# Mutating an antibody Fv against the molybdopterin synthase sulfur carrier subunit

The target was the bacterial molybdopterin synthase sulfur carrier subunit, a small protein that delivers sulfur during molybdenum cofactor synthesis. The site covered a largely hydrophobic face of its beta sheet, the polar and charged residues around it, and the C-terminal tail.

Target sequence: MATIRIPSTMRTLTRNQADVVIPGATVREVLANLDASYPGIGSKLLDERGAVRRYVNVFLNEDDIRALSELDTPVQDSDRLTLIPAMAGG

Starting Fv: VH: QVQLQQSGPRLVRPSQTLSLTCAISGDSIGKTTVVWSWIRQSPSRGLEWLGRTFYRSVWLNDYAVSVKSRITVNPDTSRNQFTLQLNSVTPEDTALYYCARIKFSLESTDYRTFYWGQGTLVTVSS VL: QSALTQPASVSGSPGQSITISCTGTSSEIGDHDYVSWYQQHPDKAPKVLLYEVSNRPSGVSSRFSGSKSGNTASLTISGLQAEDQADYHCSSLDSNGLQVFGGGTKLTVL

Backbone model:
């Protein structure tokens, strides 16, 4: 079980919850299970090829998963995923 | 107090390389919660985002398609600065060039701060 | 060539509300919420007014508000003041997640 921090732009899709607890052994599984629990959020996070959209950053604790194993990054029970929407220019 | 100080030549000849520097004071270039960007502005093209660099255990870059074949943005951690290099310039590259810093927070995911440098007008002509 | 369409100019009187539009494709505007607005006074760098459609950075007046409907984002300035006379730029992300700008709107306060 990992805690996922939801940005305000997506909270209507998570019933206005800022944090949700989702099972999964990898980032891929956690995001898939997040979408299963809150339909519609997956399309905000992943493109049609299943890759993380470029306007979303996914942090595992303090590390960007792009510097780890991307969607295959292992997730532990005490881990936190933080979803950071990209800014204009960033 | 974070400040971005731009430097570099104001006149560049066609076919040469435009090089600009953005020096940072009051912050560290290597923070993972910051993105470092170059933007330019001209009367004919308006504002154009050129590219960015950012640190995520390694340095990563993204570049605008229109300049991707000619641009390099390099961090320099020893001097706490980052540079823009634009190769093979033409008069169409004449513009006011800005560097910028965008900071976010992992604790408050909607939090953002933005700083822009003062701008450097670069003229490309013979 | 600007990727996003803005009106070239808008005018209003002090105390009025005005709205500036920014239109793109679904991949640029409609499908995501990463739209920003910038204010630029003469000879100054652009300043971010809004990001993520409607979020105001610290120090930005609540007179500036933003919204999005379909492929159009909007900046609304209420209680128009003389210092609001400036250029206004919208920005979003293209289908590759790279920043794009509108052509800019000159606001005149009469």
């Amino acid at each position: 079980m990992a805690t996922i921090r939801i940005p305000s732009t997506m909270r209507t899709l998570t019933r206005n919850q800022a944090d949700v607890v989702i099972p999964g052994a990898t980032v891929r599984e956690v995001l898939a299970n997040l979408d299963a629990s809150y339909p519609g959020i997956g399309s905000k996070l992943l493109d049609e090829r299943g890759a993380v959209r470029r306007y979303v950053n996914v942090f595992l604790n303090e590390d960007d998963i792009r510097a780890l194993s991307e969607l295959d990054t292992p997730v532990q029970d005490s881990d936190r995923l933080t979803l950071i929407p990209a800014m204009a220019g960033g | 107090q974070v400040q971005l100080q731009q430097s570099g030549p104001r006149l560049v000849r066609p076919s040469q390389t435009l090089s600009l520097t953005c020096a940072i004071s009051g912050d560290s270039i290597g923070k993972t919660t910051v993105v470092w960007s170059w933007i330019r502005q001209s009367p004919s093209r308006g504002l154009e985002w050129l590219g960015r660099t950012f640190y995520r255990s390694v340095w990563l870059n993204d570049y605008a398609v229109s300049v991707k074949s000619r641009i390099t943005v390099n961090p320099d951690t020893s001097r706490n600065q980052f540079t823009l290099q634009l190769n093979s310039v033409t008069p169409e590259d004449t513009a006011l060039y800005y560097c910028a810093r965008i900071k976010f927070s992992l604790e408050s995911t909607d939090y953002r701060t933005f700083y822009w440098g003062q701008g450097t007008l670069v003229t490309v002509s013979s | 060539q600007s990727a996003l369409t803005q009106p070239a100019s808008v005018s209003g009187s002090p105390g009025q509300s005005i709205t500036i539009s920014c239109t793109g494709t679904s991949s640029e505007i409609g499908d995501h919420d990463y739209v920003s607005w910038y204010q630029q006074h003469p000879d100054k760098a652009p300043k971010v007014l809004l990001y993520e459609v409607s979020n105001r950075p610290s120090g930005v007046s609540s007179r500036f508000s933003g919204s999005k409907s379909g492929n159009t984002a909007s900046l609304t300035i209420s209680g128009l003041q003389a210092e609001d006379q400036a250029d206004y730029h919208c920005s979003s992300l293209d289908s590759n997640g790279l920043q794009v700008f509108g052509g800019g709107t000159k606001l005149t306060v009469l």

All structures and binding effects described here were predicted by computation, and none was measured at the bench. Binder residues are labelled heavy or light and numbered sequentially along each chain. Each step was built on and compared with the current lead, initially the starting Fv.

## Step 1: glycine in place of heavy Glu107

Predicted affinity fell sharply with glycine in place of heavy Glu107. This CDR-H3 residue had hydrogen bonded to target Arg5 through its backbone, and the mutant could not be placed reliably on the target. Glycine retains those backbone atoms, so the cost may have come from extra flexibility or the loss of a negative charge near the arginine.

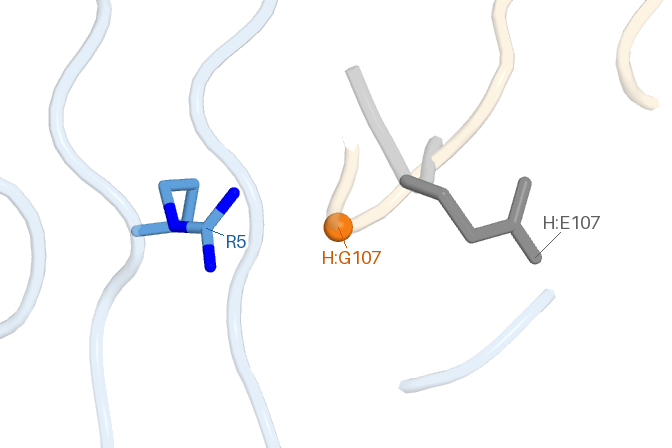
Glycine (orange) in place of heavy Glu107 (gray), with target Arg5 in blue. Only one of the repeated predictions is pictured each time, with dashes for its possible hydrogen bonds; the text follows the consensus of the predictions, so the two can differ.

## Step 2: arginine in place of heavy Glu107

Arginine in place of heavy Glu107 was computed to be strongly unfavorable. Again, no dependable binding geometry emerged. Both replacements removed an acid near target Arg5, which suggests that charge mattered, although the original contact was a backbone hydrogen bond and not a salt bridge.

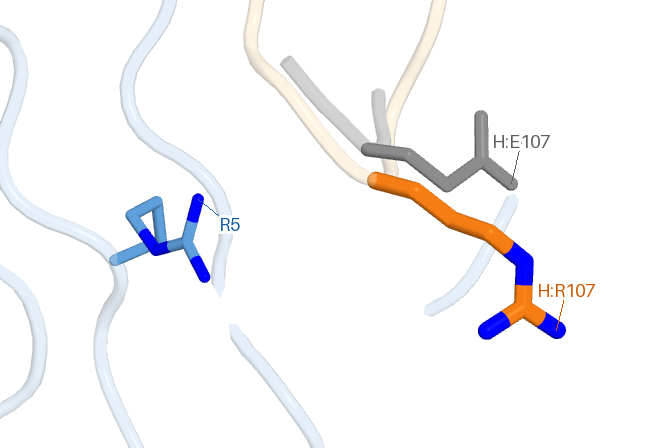
Arginine in place of heavy Glu107, with target Arg5.

## Step 3: tyrosine in place of heavy Phe54

With tyrosine in place of heavy Phe54, predicted affinity rose, and the variant became the current lead. The CDR-H2 phenylalanine had rested against target Arg66. Tyrosine preserved that packing and added a hydrogen bond to the same residue. Arginine offers both a flat surface and hydrogen bond donors, so a ring bearing a hydroxyl probably made fuller use of it.

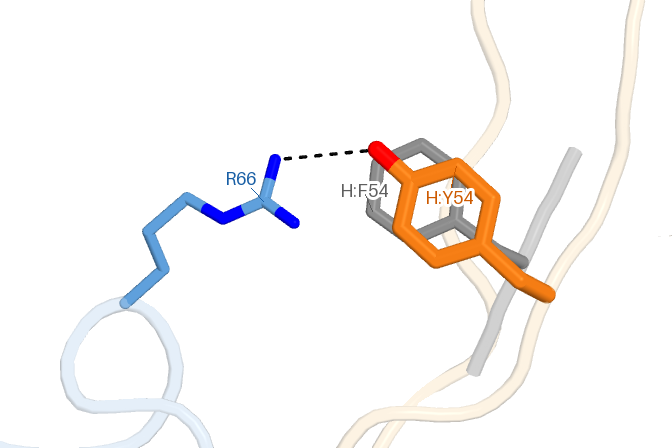
Tyrosine in place of heavy Phe54, with target Arg66.

## Step 4: valine in place of heavy Thr109

Valine in place of heavy Thr109 underperformed the current lead by a wide margin in silico. The CDR-H3 threonine had lain against target Pro7 and Ile84, whereas valine held no consistent contact. Heavy Tyr54 also lost its hydrogen bond to target Arg66, and heavy Asp110 its bond to the backbone of target Ser8. Exchanging a hydroxyl for a methyl hardly alters size, so these scattered losses suggest a shift in how the Fv sat.

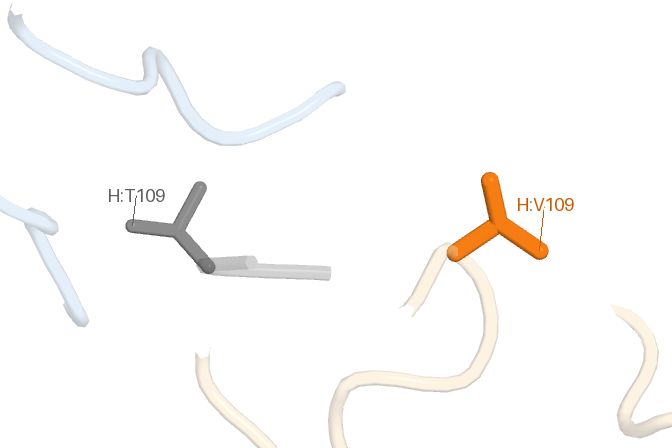
Valine in place of heavy Thr109, with the old binder overlaid on the new pose.

## Step 5: serine in place of heavy Gly30

Serine in place of heavy Gly30 left predicted affinity essentially unchanged and was not kept. Neither residue engaged the target steadily from this CDR-H1 position. Light Leu93 lost its packing against target Ala88, apparently at little cost.

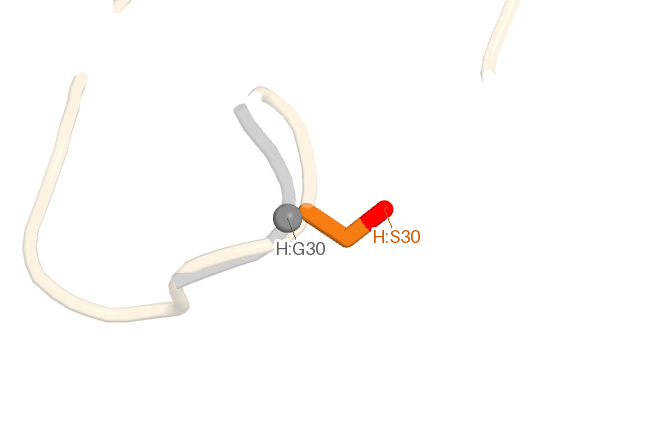
Serine in place of heavy Gly30, with no target residue near enough to show.

## Step 6: tryptophan in place of heavy Leu106

Predicted affinity dropped steeply with tryptophan in place of heavy Leu106. The CDR-H3 leucine had nestled among target Phe59, Glu62, Thr82 and Ile84, while the mutant had no well-defined docking. The indole was probably too bulky for this part of the sheet, however well its hydrophobic character suited it.

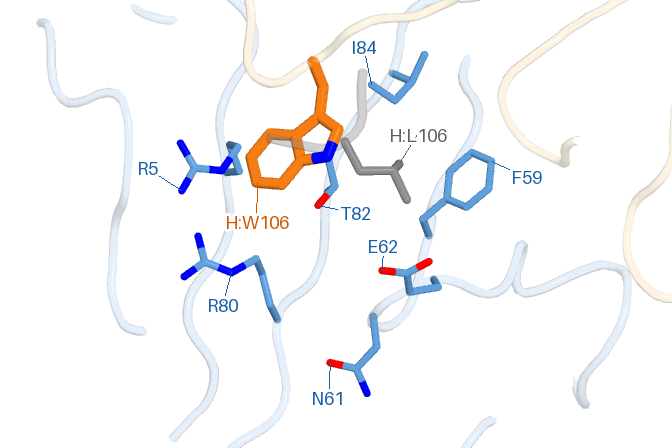
Tryptophan in place of heavy Leu106, overlaid on the earlier pose, with target residues including Phe59, Glu62, Thr82 and Ile84.

## Step 7: lysine in place of heavy Arg56

Lysine in place of heavy Arg56 was computed to be highly unfavorable. From CDR-H2, arginine had packed against target Phe59 and Asp64 and formed a salt bridge with the latter, despite the nearby positive charge of target Arg66. The lysine complex could not be modelled with confidence. Since the charge was conserved, the flat guanidinium group and its spread of hydrogen bond donors were likely what mattered.

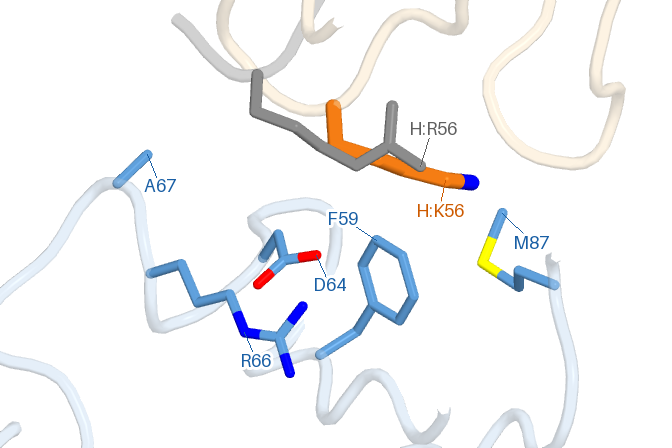
Lysine in place of heavy Arg56, with target residues including Phe59, Asp64 and Arg66.

## Step 8: arginine in place of light Ser95

The variant with arginine in place of light Ser95 greatly underperformed in silico. The CDR-L3 serine had only grazed target Arg54. Arginine found no stable partner, and heavy Ile102 lost contact with target Met87. Repulsion from target Arg54 is a plausible cause, as is the added bulk.

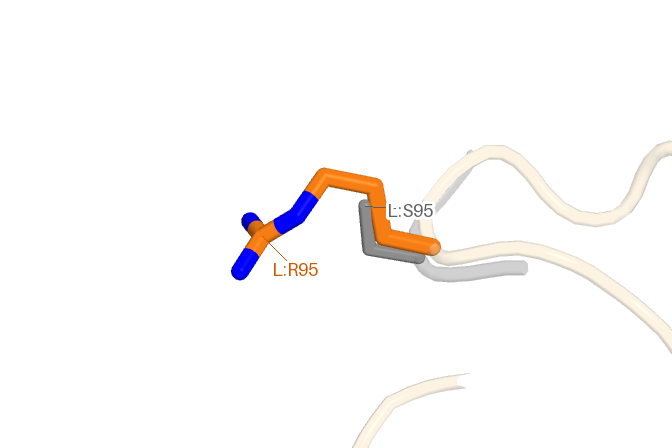
Arginine in place of light Ser95, with no target residue within drawing range.

## Step 9: isoleucine in place of heavy Leu106

With isoleucine in place of heavy Leu106, predicted affinity fell. Isoleucine still touched target Phe59, Glu62, Thr82 and Ile84, but heavy Thr109 came away from target Ile84. Branching closer to the backbone may have nudged the loop. Together with the tryptophan result, this suggests that the position was sensitive to shape as well as size.

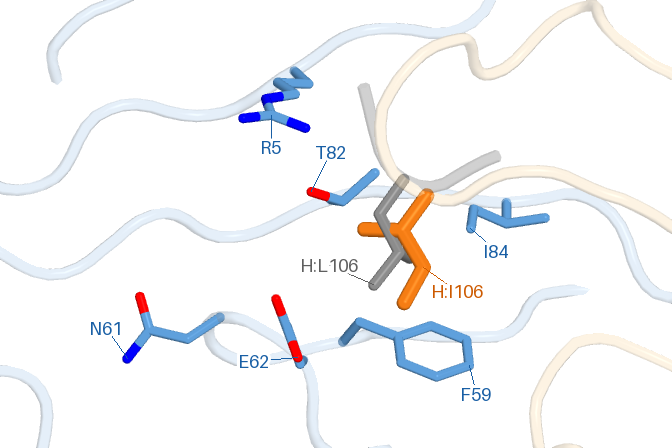
Isoleucine in place of heavy Leu106, with target residues including Phe59, Glu62, Thr82 and Ile84.

## Step 10: leucine in place of heavy Arg112

Leucine in place of heavy Arg112 was computed to be unfavorable. The CDR-H3 arginine had made only marginal contact with target Ile84 and Pro85, and leucine made none that lasted. The larger change was at target Ser8, which lost its hydrogen bonds and packing with heavy Asp110 while gaining a hydrogen bond to light Asn55. Arginine may therefore have helped mainly by positioning its own loop.

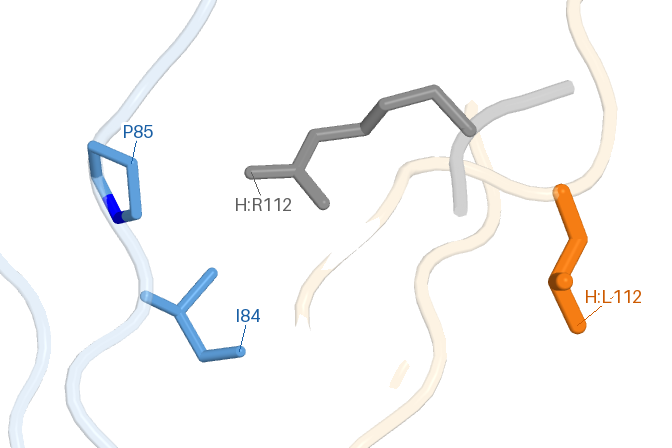
Leucine in place of heavy Arg112, with target Ile84 and Pro85.

## Step 11: tyrosine in place of heavy Phe104

Tyrosine in place of heavy Phe104 brought a large fall in predicted affinity. This CDR-H3 ring still met target Phe59 and Ile84 and now reached target Met87, which heavy Ile102 no longer touched. The same substitution had found a polar partner in step 3. Here the neighbors were nonpolar, so the hydroxyl probably gave up water without a hydrogen bond in return.

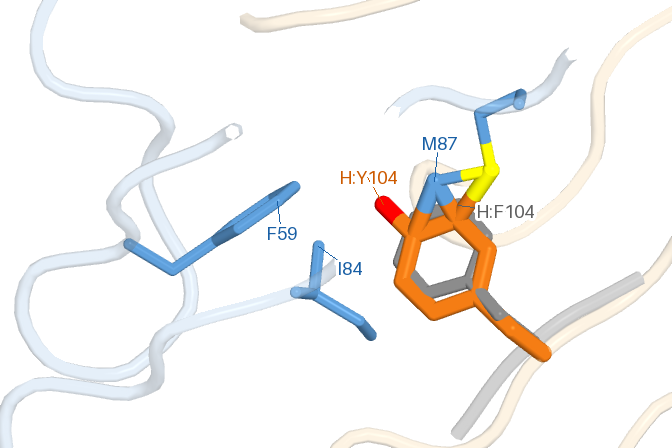
Tyrosine in place of heavy Phe104, with target Phe59, Ile84 and Met87.

## Step 12: serine in place of heavy Phe114

In silico, serine in place of heavy Phe114 severely underperformed the current lead. The phenylalanine, near the base of CDR-H3, had leaned on target Met87, and without it the binding mode became uncertain. A small polar side chain cannot supply that hydrophobic surface, and it may also have left the loop less supported.

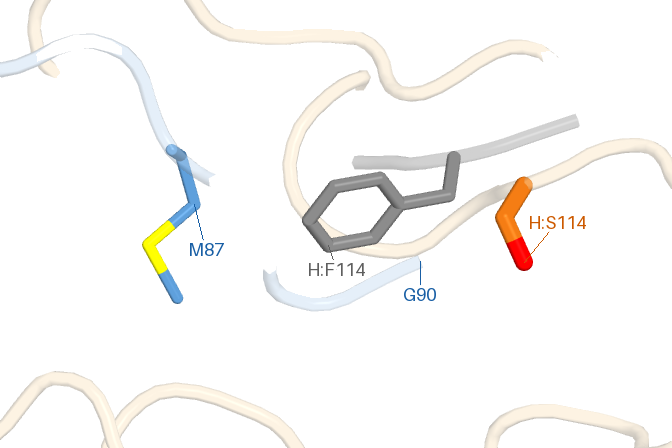
Serine in place of heavy Phe114, with target Met87 and Gly90.

## Step 13: leucine in place of heavy Ser37

Leucine in place of heavy Ser37 was computed to be roughly neutral, so the current lead stood. The CDR-H1 serine had hydrogen bonded to the backbone of target Gly89 and Gly90, while leucine packed against target Gly89 instead. The new nonpolar contact seems to have about offset the polar ones it displaced.

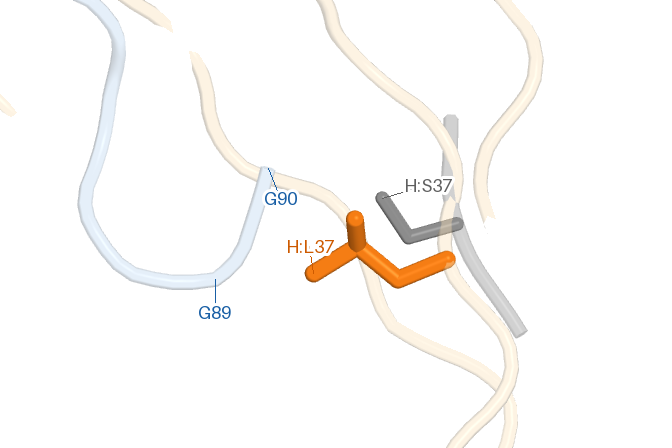
Leucine in place of heavy Ser37, with target Gly89 and Gly90.

## Step 14: asparagine in place of heavy Leu60

Predicted affinity fell a long way with asparagine in place of heavy Leu60. The CDR-H2 leucine had merely brushed target Arg66, and asparagine had no persistent contact. Elsewhere, heavy Ile102 parted from target Met87 and heavy Thr109 from target Pro7. The local contacts do not explain so large an effect, which may have been indirect.

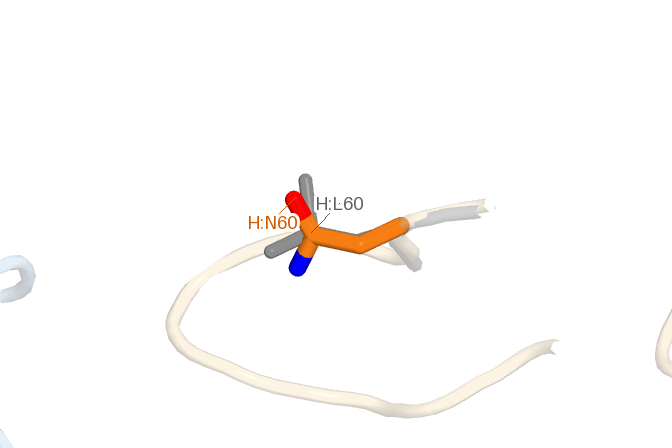
Asparagine in place of heavy Leu60, with the old binder superimposed on the new pose.

## Step 15: glycine in place of heavy Asp110

Glycine in place of heavy Asp110 underperformed in silico. The CDR-H3 aspartate had packed against target Ser8, hydrogen bonded to its backbone and side chain, and formed a salt bridge with target Arg11. Glycine kept none of this, and heavy Thr109 also lost target Pro7. The carboxylate appears to have tied the loop to the polar edge of the site.

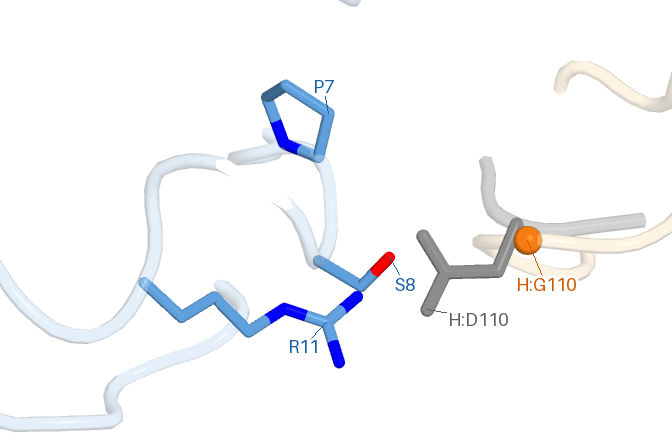
Glycine in place of heavy Asp110, with target Pro7, Ser8 and Arg11.

## Step 16: asparagine in place of heavy Ser108

Asparagine in place of heavy Ser108 was computed to be favorable and joined heavy Tyr54 in the current lead. Neither residue touched the target consistently, so the contacts offer no explanation. Asparagine is comfortable in tight turns and might have favored a useful CDR-H3 conformation, but that is conjecture.

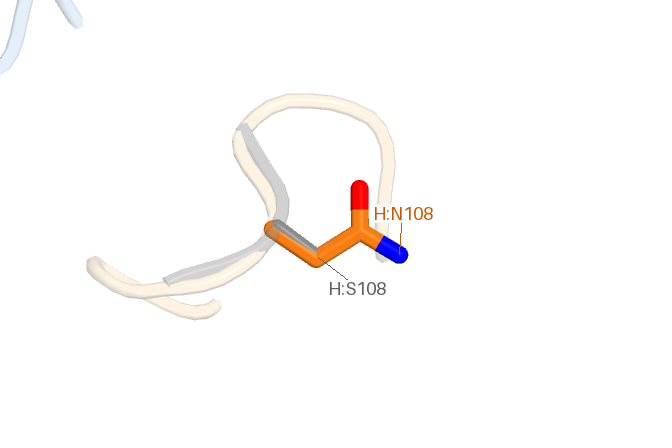
Asparagine in place of heavy Ser108, with no target residue close enough to appear.

## Step 17: tryptophan in place of heavy Ser105

With tryptophan in place of heavy Ser105, predicted affinity fell drastically. The serine had made glancing contact with target Ile84, and the mutant yielded no trustworthy complex. This CDR-H3 position lay between heavy Phe104 and Leu106, both pressed against the sheet, so there was probably little room for a large ring.

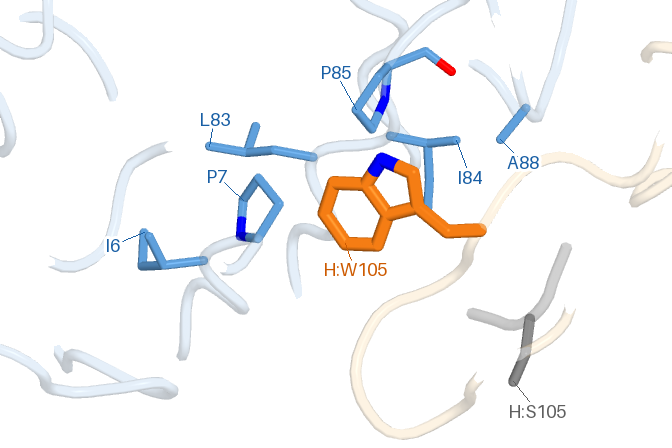
Tryptophan in place of heavy Ser105, overlaid on the earlier pose, with target residues including Pro7, Ile84 and Pro85.

## Step 18: valine in place of heavy Thr109

Valine in place of heavy Thr109 outperformed the current lead in silico and was kept. Threonine had touched target Arg5, Pro7 and Ile84, whereas valine settled against target Pro7 and Thr82. Heavy Arg52 gained a hydrogen bond to the backbone of target Ala86, heavy Arg112 packed against target Pro85, and light Asp33 formed a salt bridge with target Lys44. Heavy Leu106 gave up target Ile84.

The same mutation had been computed to be very unfavorable in step 4, and the two backgrounds differed only at heavy position 108. The neighboring asparagine may have let the loop present valine to the target in a way that serine did not.

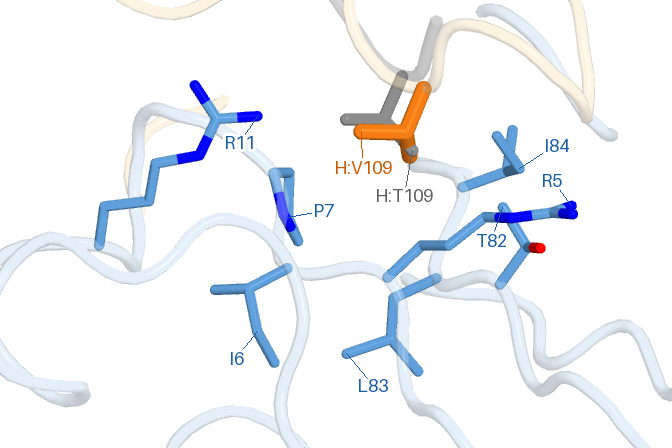
Valine in place of heavy Thr109, with target residues including Arg5, Pro7, Thr82 and Ile84.

## The design with heavy Tyr54, Asn108 and Val109

The best design overall came from step 18 and far outperformed the starting Fv in silico. Its heavy chain carried tyrosine in place of Phe54, asparagine in place of Ser108 and valine in place of Thr109, and its light chain was unchanged.

Final Fv: VH: QVQLQQSGPRLVRPSQTLSLTCAISGDSIGKTTVVWSWIRQSPSRGLEWLGRTYYRSVWLNDYAVSVKSRITVNPDTSRNQFTLQLNSVTPEDTALYYCARIKFSLENVDYRTFYWGQGTLVTVSS VL: QSALTQPASVSGSPGQSITISCTGTSSEIGDHDYVSWYQQHPDKAPKVLLYEVSNRPSGVSSRFSGSKSGNTASLTISGLQAEDQADYHCSSLDSNGLQVFGGGTKLTVL

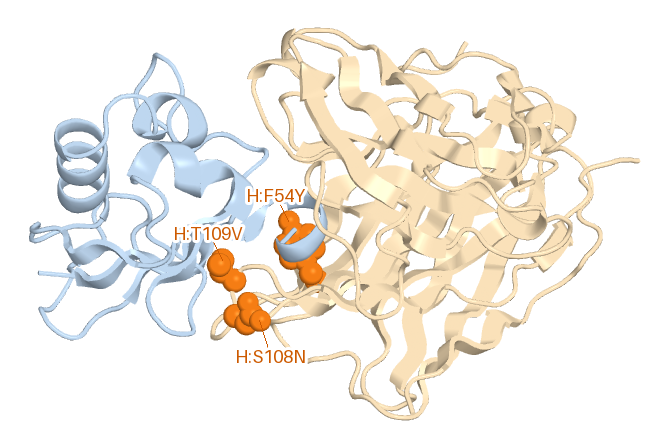
The final complex, with the target in pale blue, the binder in pale orange and the side chains that differ from the start as orange spheres.

## What this target wants from a binder

The predictions favored closely fitted nonpolar side chains on the target's sheet: phenylalanine at heavy 104 against target Phe59 and Ile84, and leucine at heavy 106 against target Phe59 and Thr82. Valine at heavy 109, beside target Pro7, was preferred only with asparagine at heavy 108.

Around that center, they favored matched polar partners: heavy Tyr54 for target Arg66, heavy Arg56 for target Asp64, and heavy Asp110 for target Ser8 and Arg11. They also favored retaining heavy Leu60, Glu107, Arg112 and Phe114, even where direct contact was sparse. Light His32, Tyr34 and Leu93 covered target Tyr55 but were never varied.

The changes to avoid, by these predictions, were tryptophan at heavy 105 or 106, a hydroxyl on the ring at heavy 104, glycine in place of heavy Glu107 or Asp110, and new arginines near target Arg5 or Arg54. Even lysine at heavy 56 and isoleucine at heavy 106 lowered predicted affinity, so matching charge or hydrophobicity appeared insufficient without the matching shape.